Mutational analysis of a nanobody designed against a cell envelope biogenesis protein

The target was a cell envelope biogenesis protein, or possibly one domain of it, and the binder was a 116-residue nanobody.

Target sequence: MAVLKLKLTQPMISVIQRCCIKGEPLRSYVNKRGRVCFEGIQDVGSTLFLTISGRAMLDYGNVLEVDIVKDGITYYNFTQEAMDICGVKNFKSL

Starting nanobody sequence: QVQLQESGGGLVQPGGSLRLSCAASGDISTILYMGWYRQSPGKQRELVATINRSGRESHVYSVKGRFTISRENAKNAWYLQMNSLKPEDTGVYYCHALLRGLRESWGQGTQVTVSS

Predicted complex (target, then binder):
């Protein structure tokens, strides 16, 4: 019997840990070229790195949940399973 | 390559309903994540609702029971049911697909106008 396990890549783990430790959500927006880009607060990662990582998280599934949208910006929560694997807690729950 | 075609937009009175459709063609198996976005005049395009490959829905602003995203696999079609419409829901609604290989596709948009 095969068991499905949530396997996070090191870039995903780093993004999750940094966002949770800094208390800053991962965010996305549509840029002027019509591309969905991801961003965080300063010192979480570059826009390119976060966009690659955020898209991978959406592709992988069960990592990101939509929290709210404000002024065209989507704010994400991480799933409890993803946070448990990364050894962190949701900054909003503290 | 994936092509998306929206339909079902129009003019509706406040409190009314509309159902938007998004038909997908081409390399359907590369679609990983579908979403509906909208763009109101003078604002940035923003997420409304998503559905992943397993059928798990996530609703943003409309999670309070007004909008529902759904999928009809037999027709490669996705739907946004919009109930209890308000003037602030006015805008162009776009179907969006996140594709394998970090690619994405957009429909051309369909206008929704909620006005007395």
């Amino acid at each position: 019997m095969a068991v499905l396990k949530l396997k996070l890549t090191q870039p995903m783990i780093s993004v999750i840990q940094r966002c949770c430790i800094k208390g800053e959500p991962l965010r996305s927006y549509v840029n002027k070229r019509g591309r969905v880009c991801f961003e965080g607060i300063q010192d979480v990662g570059s826009t390119l790195f976060l966009t690659i990582s955020g898209r991978a998280m959406l592709d992988y599934g069960n990592v990101l949940e939509v929290d709210i949208v404000k002024d065209g910006i989507t704010y994400y929560n991480f799933t409890q399973e993803a946070m448990d694997i990364c050894g962190v807690k949701n900054f909003k729950s503290l | 390559q994936v092509q998306l075609q929206e339909s079902g937009g129009g003019l509706v009175q406040p409190g009314g309903s509309l159902r938007l459709s998004c038909a997908a063609s081409g390399d359907i198996s590369t679609i990983l994540y579908m979403g509906w976005y909208r763009q109101s005049p003078g604002k940035q395009r923003e997420l409304v609702a998503t559905i992943n490959r397993s059928g798990r829905e996530s609703h943003v602003y409309s999670v309070k029971g007004r909008f529902t995203i759904s999928r009809e696999n037999a027709k490669n079609a996705w739907y946004l049911q919009m109930n209890s419409l308000k003037p602030e829901d006015t805008g162009v609604y776009y179907c969006h697909a996140l594709l394998r290989g970090l690619r994405e596709s957009w429909g051309q948009g369909t206008q929704v106008t909620v006005s007395s």

The site comprised a helical stretch of the target (Thr51 to Asp59), strand residues including Val30, Arg35, Val36 and Leu64 to Val69, and neighboring loops. The nanobody faced it with all three complementarity-determining regions (CDRs) and part of its framework. All mutations were in the nanobody, numbered sequentially rather than by an antibody scheme. Structures and mutational effects alike were inferred from computational prediction, and none was measured.

Applied to the starting design, the first lead, Leu32Asn, Arg56Tyr and Leu98Glu together were predicted to disfavor binding strongly. In the lead, Leu32 (CDR1) lay against target Asp59, Arg56 (CDR2) hydrogen-bonded to target Asn62, and Leu98 (CDR3) rested on target Arg55. The variant could not be placed reliably, and the loss could not be assigned to any one mutation.

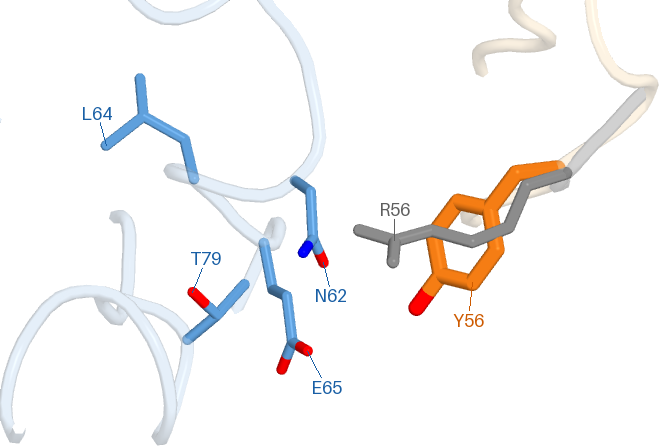
Arg56Tyr overlaid on the lead's pose near target Asn62, Leu64, Glu65 and Thr79, with the old side chain gray, the new one orange and target residues blue. In every panel, a dashed line is a polar contact in that particular model; the text counts only contacts that most of the models share.

The affinity of the Ile31Phe/Tyr33Leu/Met34Asp variant was estimated to be far lower than that of the current lead, and its binding mode was uncertain. Of these CDR1 residues, only Tyr33 had made a steady contact, with target Leu58. Position 34 usually points into the nanobody core, so a charge there may also have disturbed the fold.

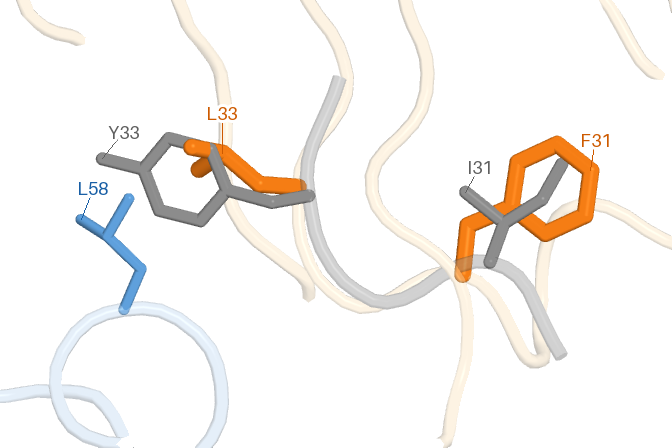
Tyr33Leu and Ile31Phe overlaid on the lead's pose near target Leu58.

Owing to Leu32Asn, Arg53His and Glu104Trp, the modelled complex weakened greatly and lacked a dependable orientation. Arg53 (CDR2) had formed a salt bridge with target Asp59, while Glu104 (CDR3) had paired with target Arg35 and Arg55 and hydrogen-bonded to the target's Val36 backbone. Losing these complementary charges was a plausible cause, although the mutations were not separated.

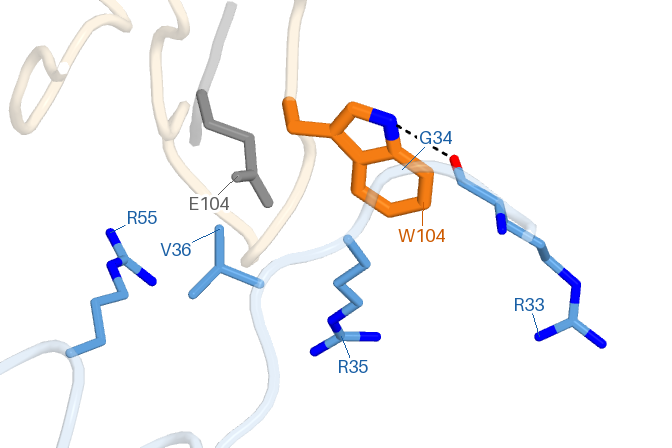
Glu104Trp beside target Arg33, Gly34, Arg35, Val36 and Arg55.

Applied alone to the current lead, Tyr33Leu was predicted to disfavor binding strongly, leaving no credible pose. Leucine, although hydrophobic, apparently could not replace the tyrosine against target Leu58, perhaps because of its different shape or lack of a polar group. This mutation could by itself have accounted for the earlier CDR1 result.

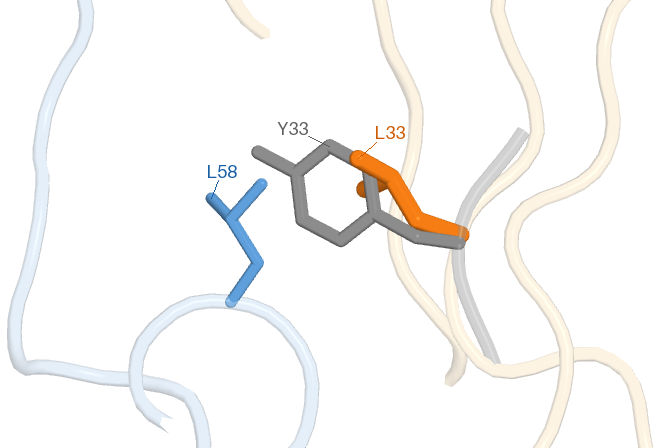
Tyr33Leu overlaid on the lead's pose beside target Leu58.

The Leu98Phe variant's affinity was estimated to be far below that of the current lead. Leu98 had lain against target Arg55, and an aromatic ring can often stack on arginine. No reliable arrangement emerged in this background, however, so the contacts offered no explanation.

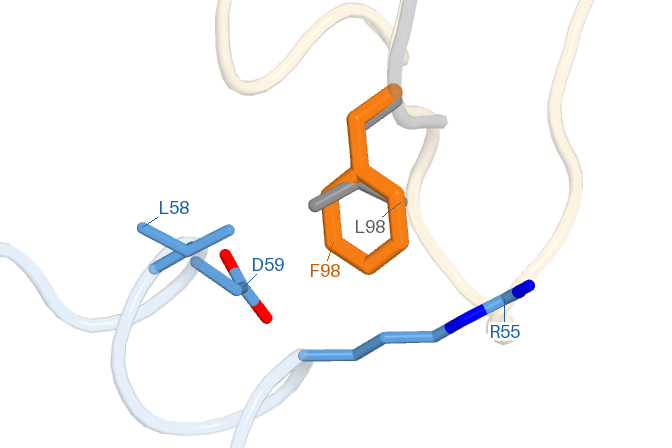
Leu98Phe overlaid on the lead's pose near target Arg55, Leu58 and Asp59.

Owing to Leu32Arg, Glu57Thr and Glu104Tyr, the modelled complex weakened sharply and its geometry became uncertain. Arg32 might in principle have paired with target Asp59, and Glu57 (CDR2) had no steady contact to lose. Suspicion again fell on removing the Glu104 carboxylate from beside the target's arginines, but that change was not isolated.

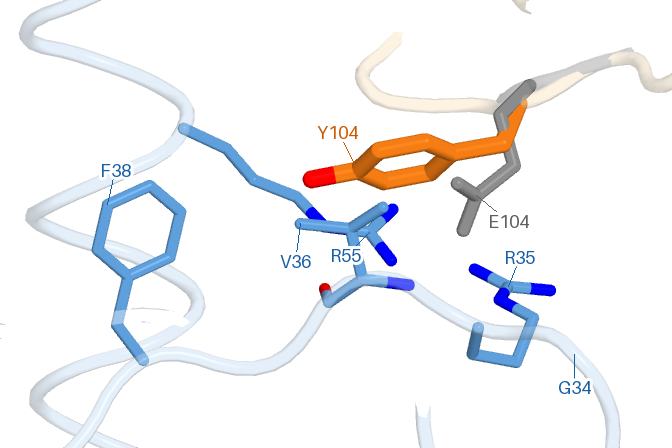
Glu104Tyr overlaid on the lead's pose near target Gly34, Arg35, Val36, Phe38 and Arg55.

Applied to the current lead, Thr50Ile was predicted to favor binding. Thr50 in CDR2 had made no consistent contact, whereas isoleucine reached target Leu58, and the nanobody's Arg56 gained a contact with target Gly61. The larger, nonpolar side chain probably filled unused space beside the target leucine. This variant became the current lead.

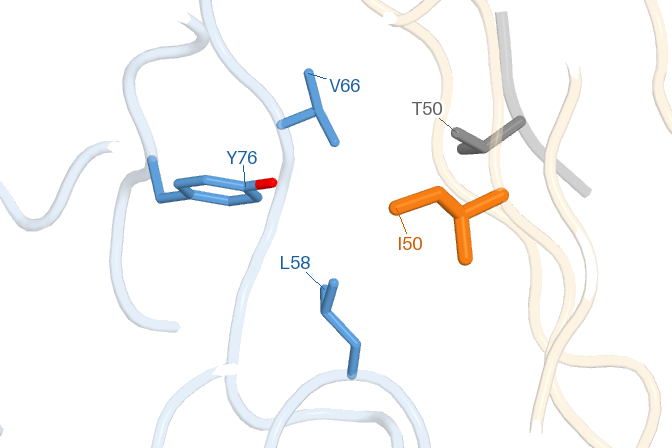
Thr50Ile beside target Leu58, Val66 and Tyr76.

The Ser58Gln variant's affinity was estimated to be higher than that of the current lead. The CDR2 serine had touched target Val66 and hydrogen-bonded to its backbone. Glutamine kept these interactions and also bonded to the backbone of target Leu64, suggesting that its longer reach and amide group suited the exposed strand edge. The nanobody's Arg56 also engaged that Leu64 backbone, and framework Tyr61 met target Ile68. Ser58Gln was carried forward with Thr50Ile.

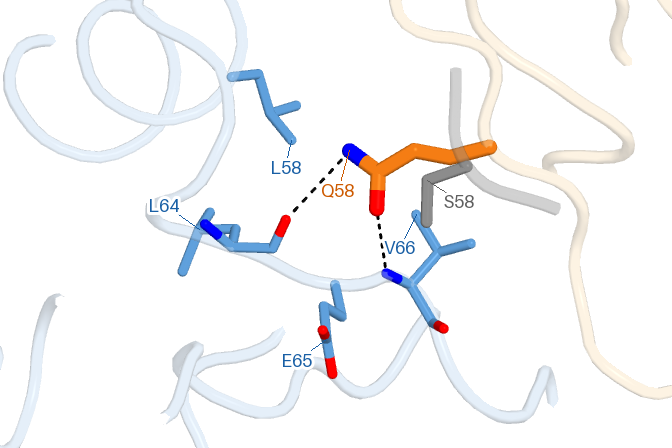
Ser58Gln beside target Leu58, Leu64, Glu65 and Val66.

With Leu102Met, the complex was predicted to remain about as stable as before. Leu102 in CDR3 had contacted target Ile52. Methionine additionally lay against target Arg55, with a backbone hydrogen bond to it, and the nanobody's Arg56 formed a salt bridge with target Glu65. These extra contacts brought no clear predicted benefit, and the mutation was not retained at this stage.

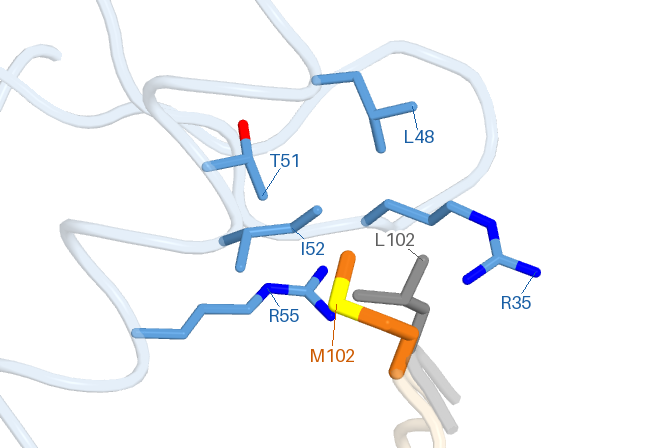
Leu102Met beside target Arg35, Leu48, Thr51, Ile52 and Arg55.

Applied to the current lead, Gln58Trp, Leu98Glu and Leu102Tyr were predicted to disfavor binding strongly, and no trustworthy pose resulted. Tryptophan could not be expected to reproduce the glutamine's bonds to the target strand, and the nonpolar side chains facing target Arg55 and Ile52 had become charged and bulkier, respectively. Any of these changes might have been responsible.

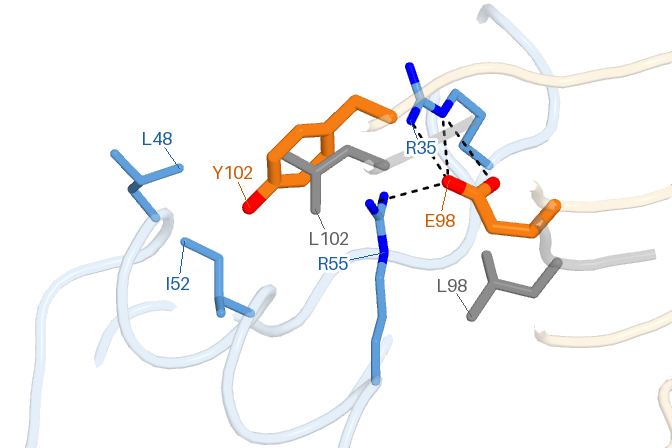
Leu102Tyr and Leu98Glu near target Arg35, Leu48, Ile52 and Arg55.

The Leu32Ala variant's affinity was estimated to be close to that of the current lead. Leucine had only grazed target Asp59, alanine sat against it, and the backbone of the nanobody's Leu102 gained a hydrogen bond to target Arg55. A large side chain thus appeared unnecessary at position 32. The lead was unchanged.

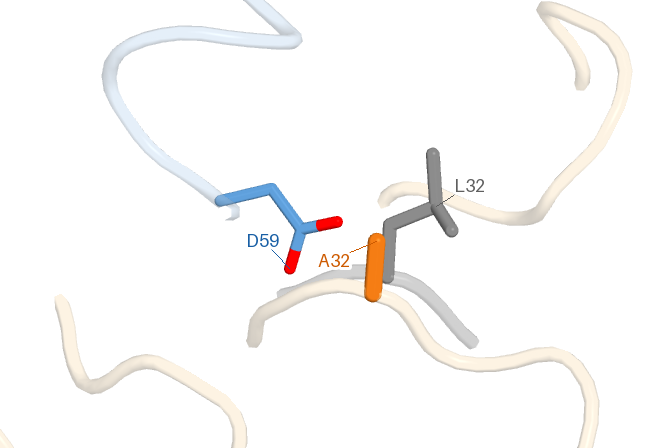
Leu32Ala beside target Asp59.

After Arg53Gln, the modelled complex held together about as well as before. The salt bridge to target Asp59 gave way to a marginal contact, implying that this ion pair contributed little, as is common for solvent-exposed charges. The lead kept Arg53.

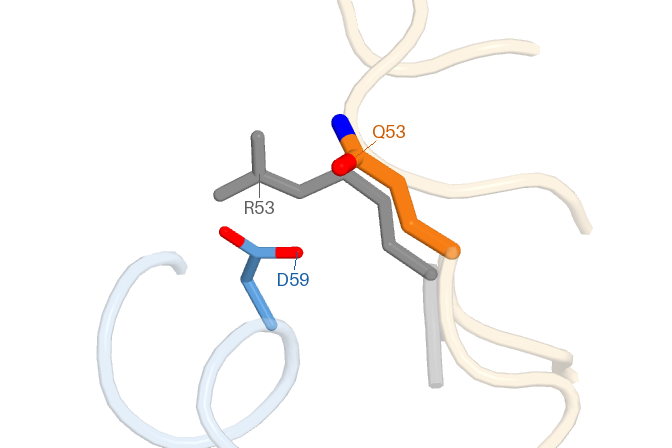
Arg53Gln beside target Asp59.

Applied to the current lead, Tyr33His, Arg53His and Glu104Ile were predicted to disfavor binding strongly, with no well-defined complex. Tyr33 had covered target Leu58 and Asp59, and Glu104 had contacted target Arg35, bonded to the target's Val36 backbone and paired with target Arg55. Because the Arg53 salt bridge had appeared dispensable, positions 33 and 104 were the likelier causes, although histidine at 53 was never examined alone.

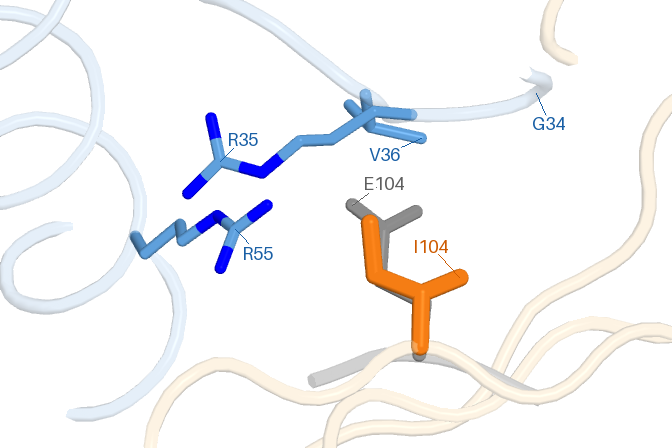
Glu104Ile overlaid on the lead's pose near target Gly34, Arg35, Val36 and Arg55.

The affinity of the Tyr33Thr/Leu98Phe/Leu102Met variant was estimated to be higher than that of the current lead. Thr33 exchanged the tyrosine's packing on target Leu58 and Asp59 for hydrogen bonds to Asp59. Phe98 contacted target Val36 as well as Arg55, and Met102 extended beyond target Ile52 to Thr51 and Arg55. The nanobody's backbone at Leu99, Met102 and Arg103 hydrogen-bonded to target Arg55, while Glu104 lost its salt bridge to that residue.

Leu98Phe alone had been highly unfavorable in the starting design, and Leu102Met alone had been neutral. The gain therefore seemed to depend on context, supplied by the accompanying mutations or the earlier CDR2 changes. One possibility was that the smaller Thr33 made room for the Phe98 ring. All three mutations entered the current lead.

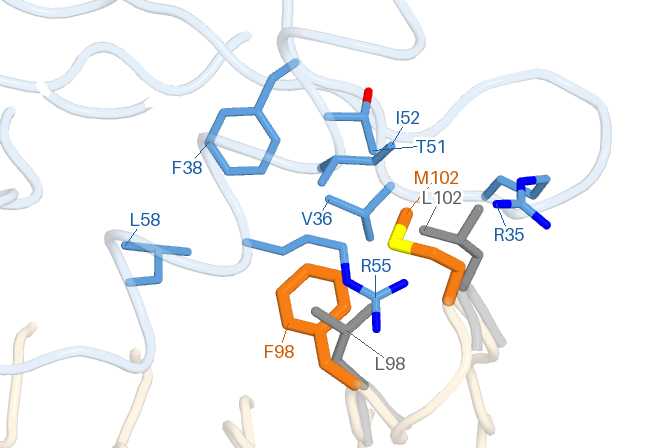
Leu102Met and Leu98Phe beside target Arg35, Val36, Phe38, Thr51, Ile52, Arg55 and Leu58.

With Leu32Val, the predicted strength of the complex was essentially unchanged. Valine rested on target Asp59, where leucine had only brushed target Arg55 and Asp59. The hydrogen bonds from Thr33 to target Asp59 and from the Met102 backbone to target Arg55 disappeared, suggesting that they were not essential. The mutation was not kept.

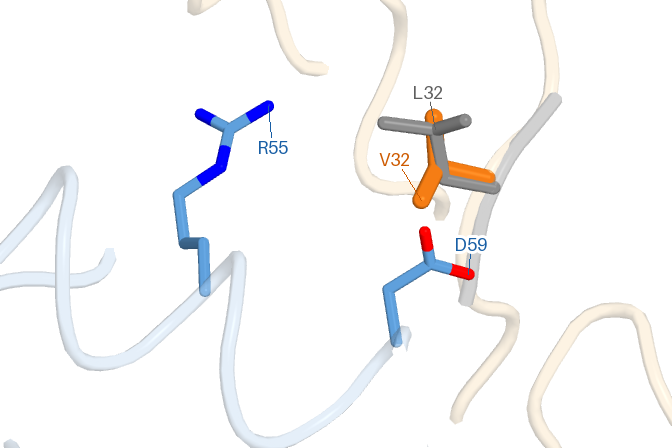
Leu32Val beside target Arg55 and Asp59.

Applied to the current lead, Arg53Tyr was predicted to be binding-neutral. Arginine had by then merely lain against target Asp59. Tyrosine formed a main-chain hydrogen bond with that residue and contacted target Tyr60, while the nanobody's Phe98 also reached target Asp59. Position 53 again appeared permissive, and the lead was retained.

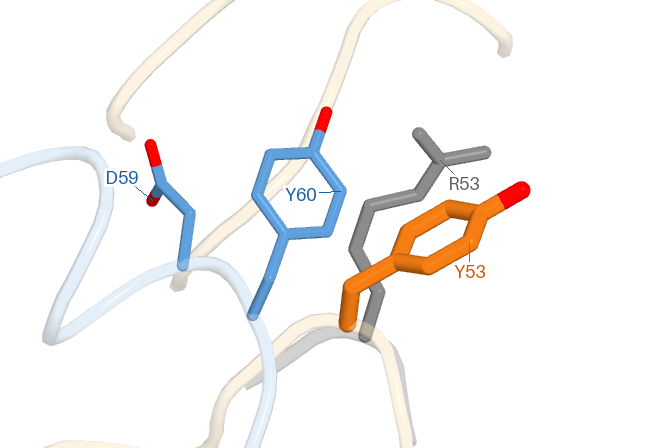
Arg53Tyr beside target Asp59 and Tyr60.

The best design overall carried Tyr33Thr, Thr50Ile, Ser58Gln, Leu98Phe and Leu102Met. Its interface was modelled with confidence, and it was predicted to bind far better than the starting nanobody.

Final nanobody sequence: QVQLQESGGGLVQPGGSLRLSCAASGDISTILTMGWYRQSPGKQRELVAIINRSGREQHVYSVKGRFTISRENAKNAWYLQMNSLKPEDTGVYYCHAFLRGMRESWGQGTQVTVSS

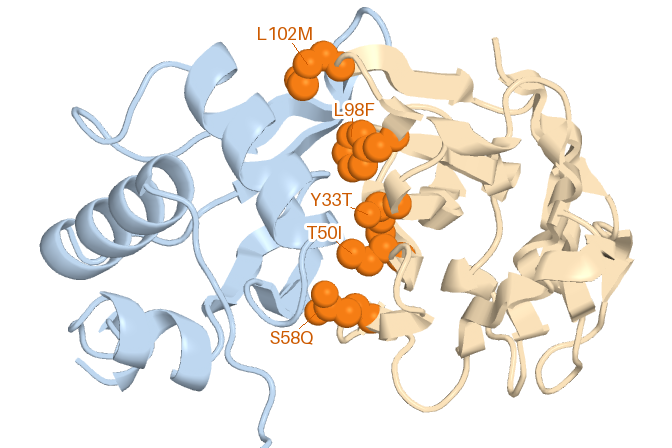
The final complex, with the target pale blue, the nanobody pale orange and side chains that differ from the start as orange spheres.

Overall, the predictions favored a nonpolar side chain at nanobody position 50, against target Leu58 and Val66, and a long hydrogen-bonding side chain at 58, along the backbone of target Leu64 and Val66. They favored Thr33, Phe98 and Met102 as a set, with CDR3 surrounding target Arg55 through packing and backbone hydrogen bonds. Framework residues completed the interface, with Tyr37 and Trp106 on target Val30 and Val60 on target Val66 and Val69. Positions 32 and 53, near target Asp59, tolerated small aliphatic residues and glutamine or tyrosine, respectively, without predicted gain.

The predictions argued against leucine at 33 and against Phe98 on its own, both tested in the starting design. More tentatively, because these changes appeared only in combinations, they argued against glutamate at 98 and against replacing Glu104, beside target Arg35 and Val36, with an aromatic or aliphatic residue.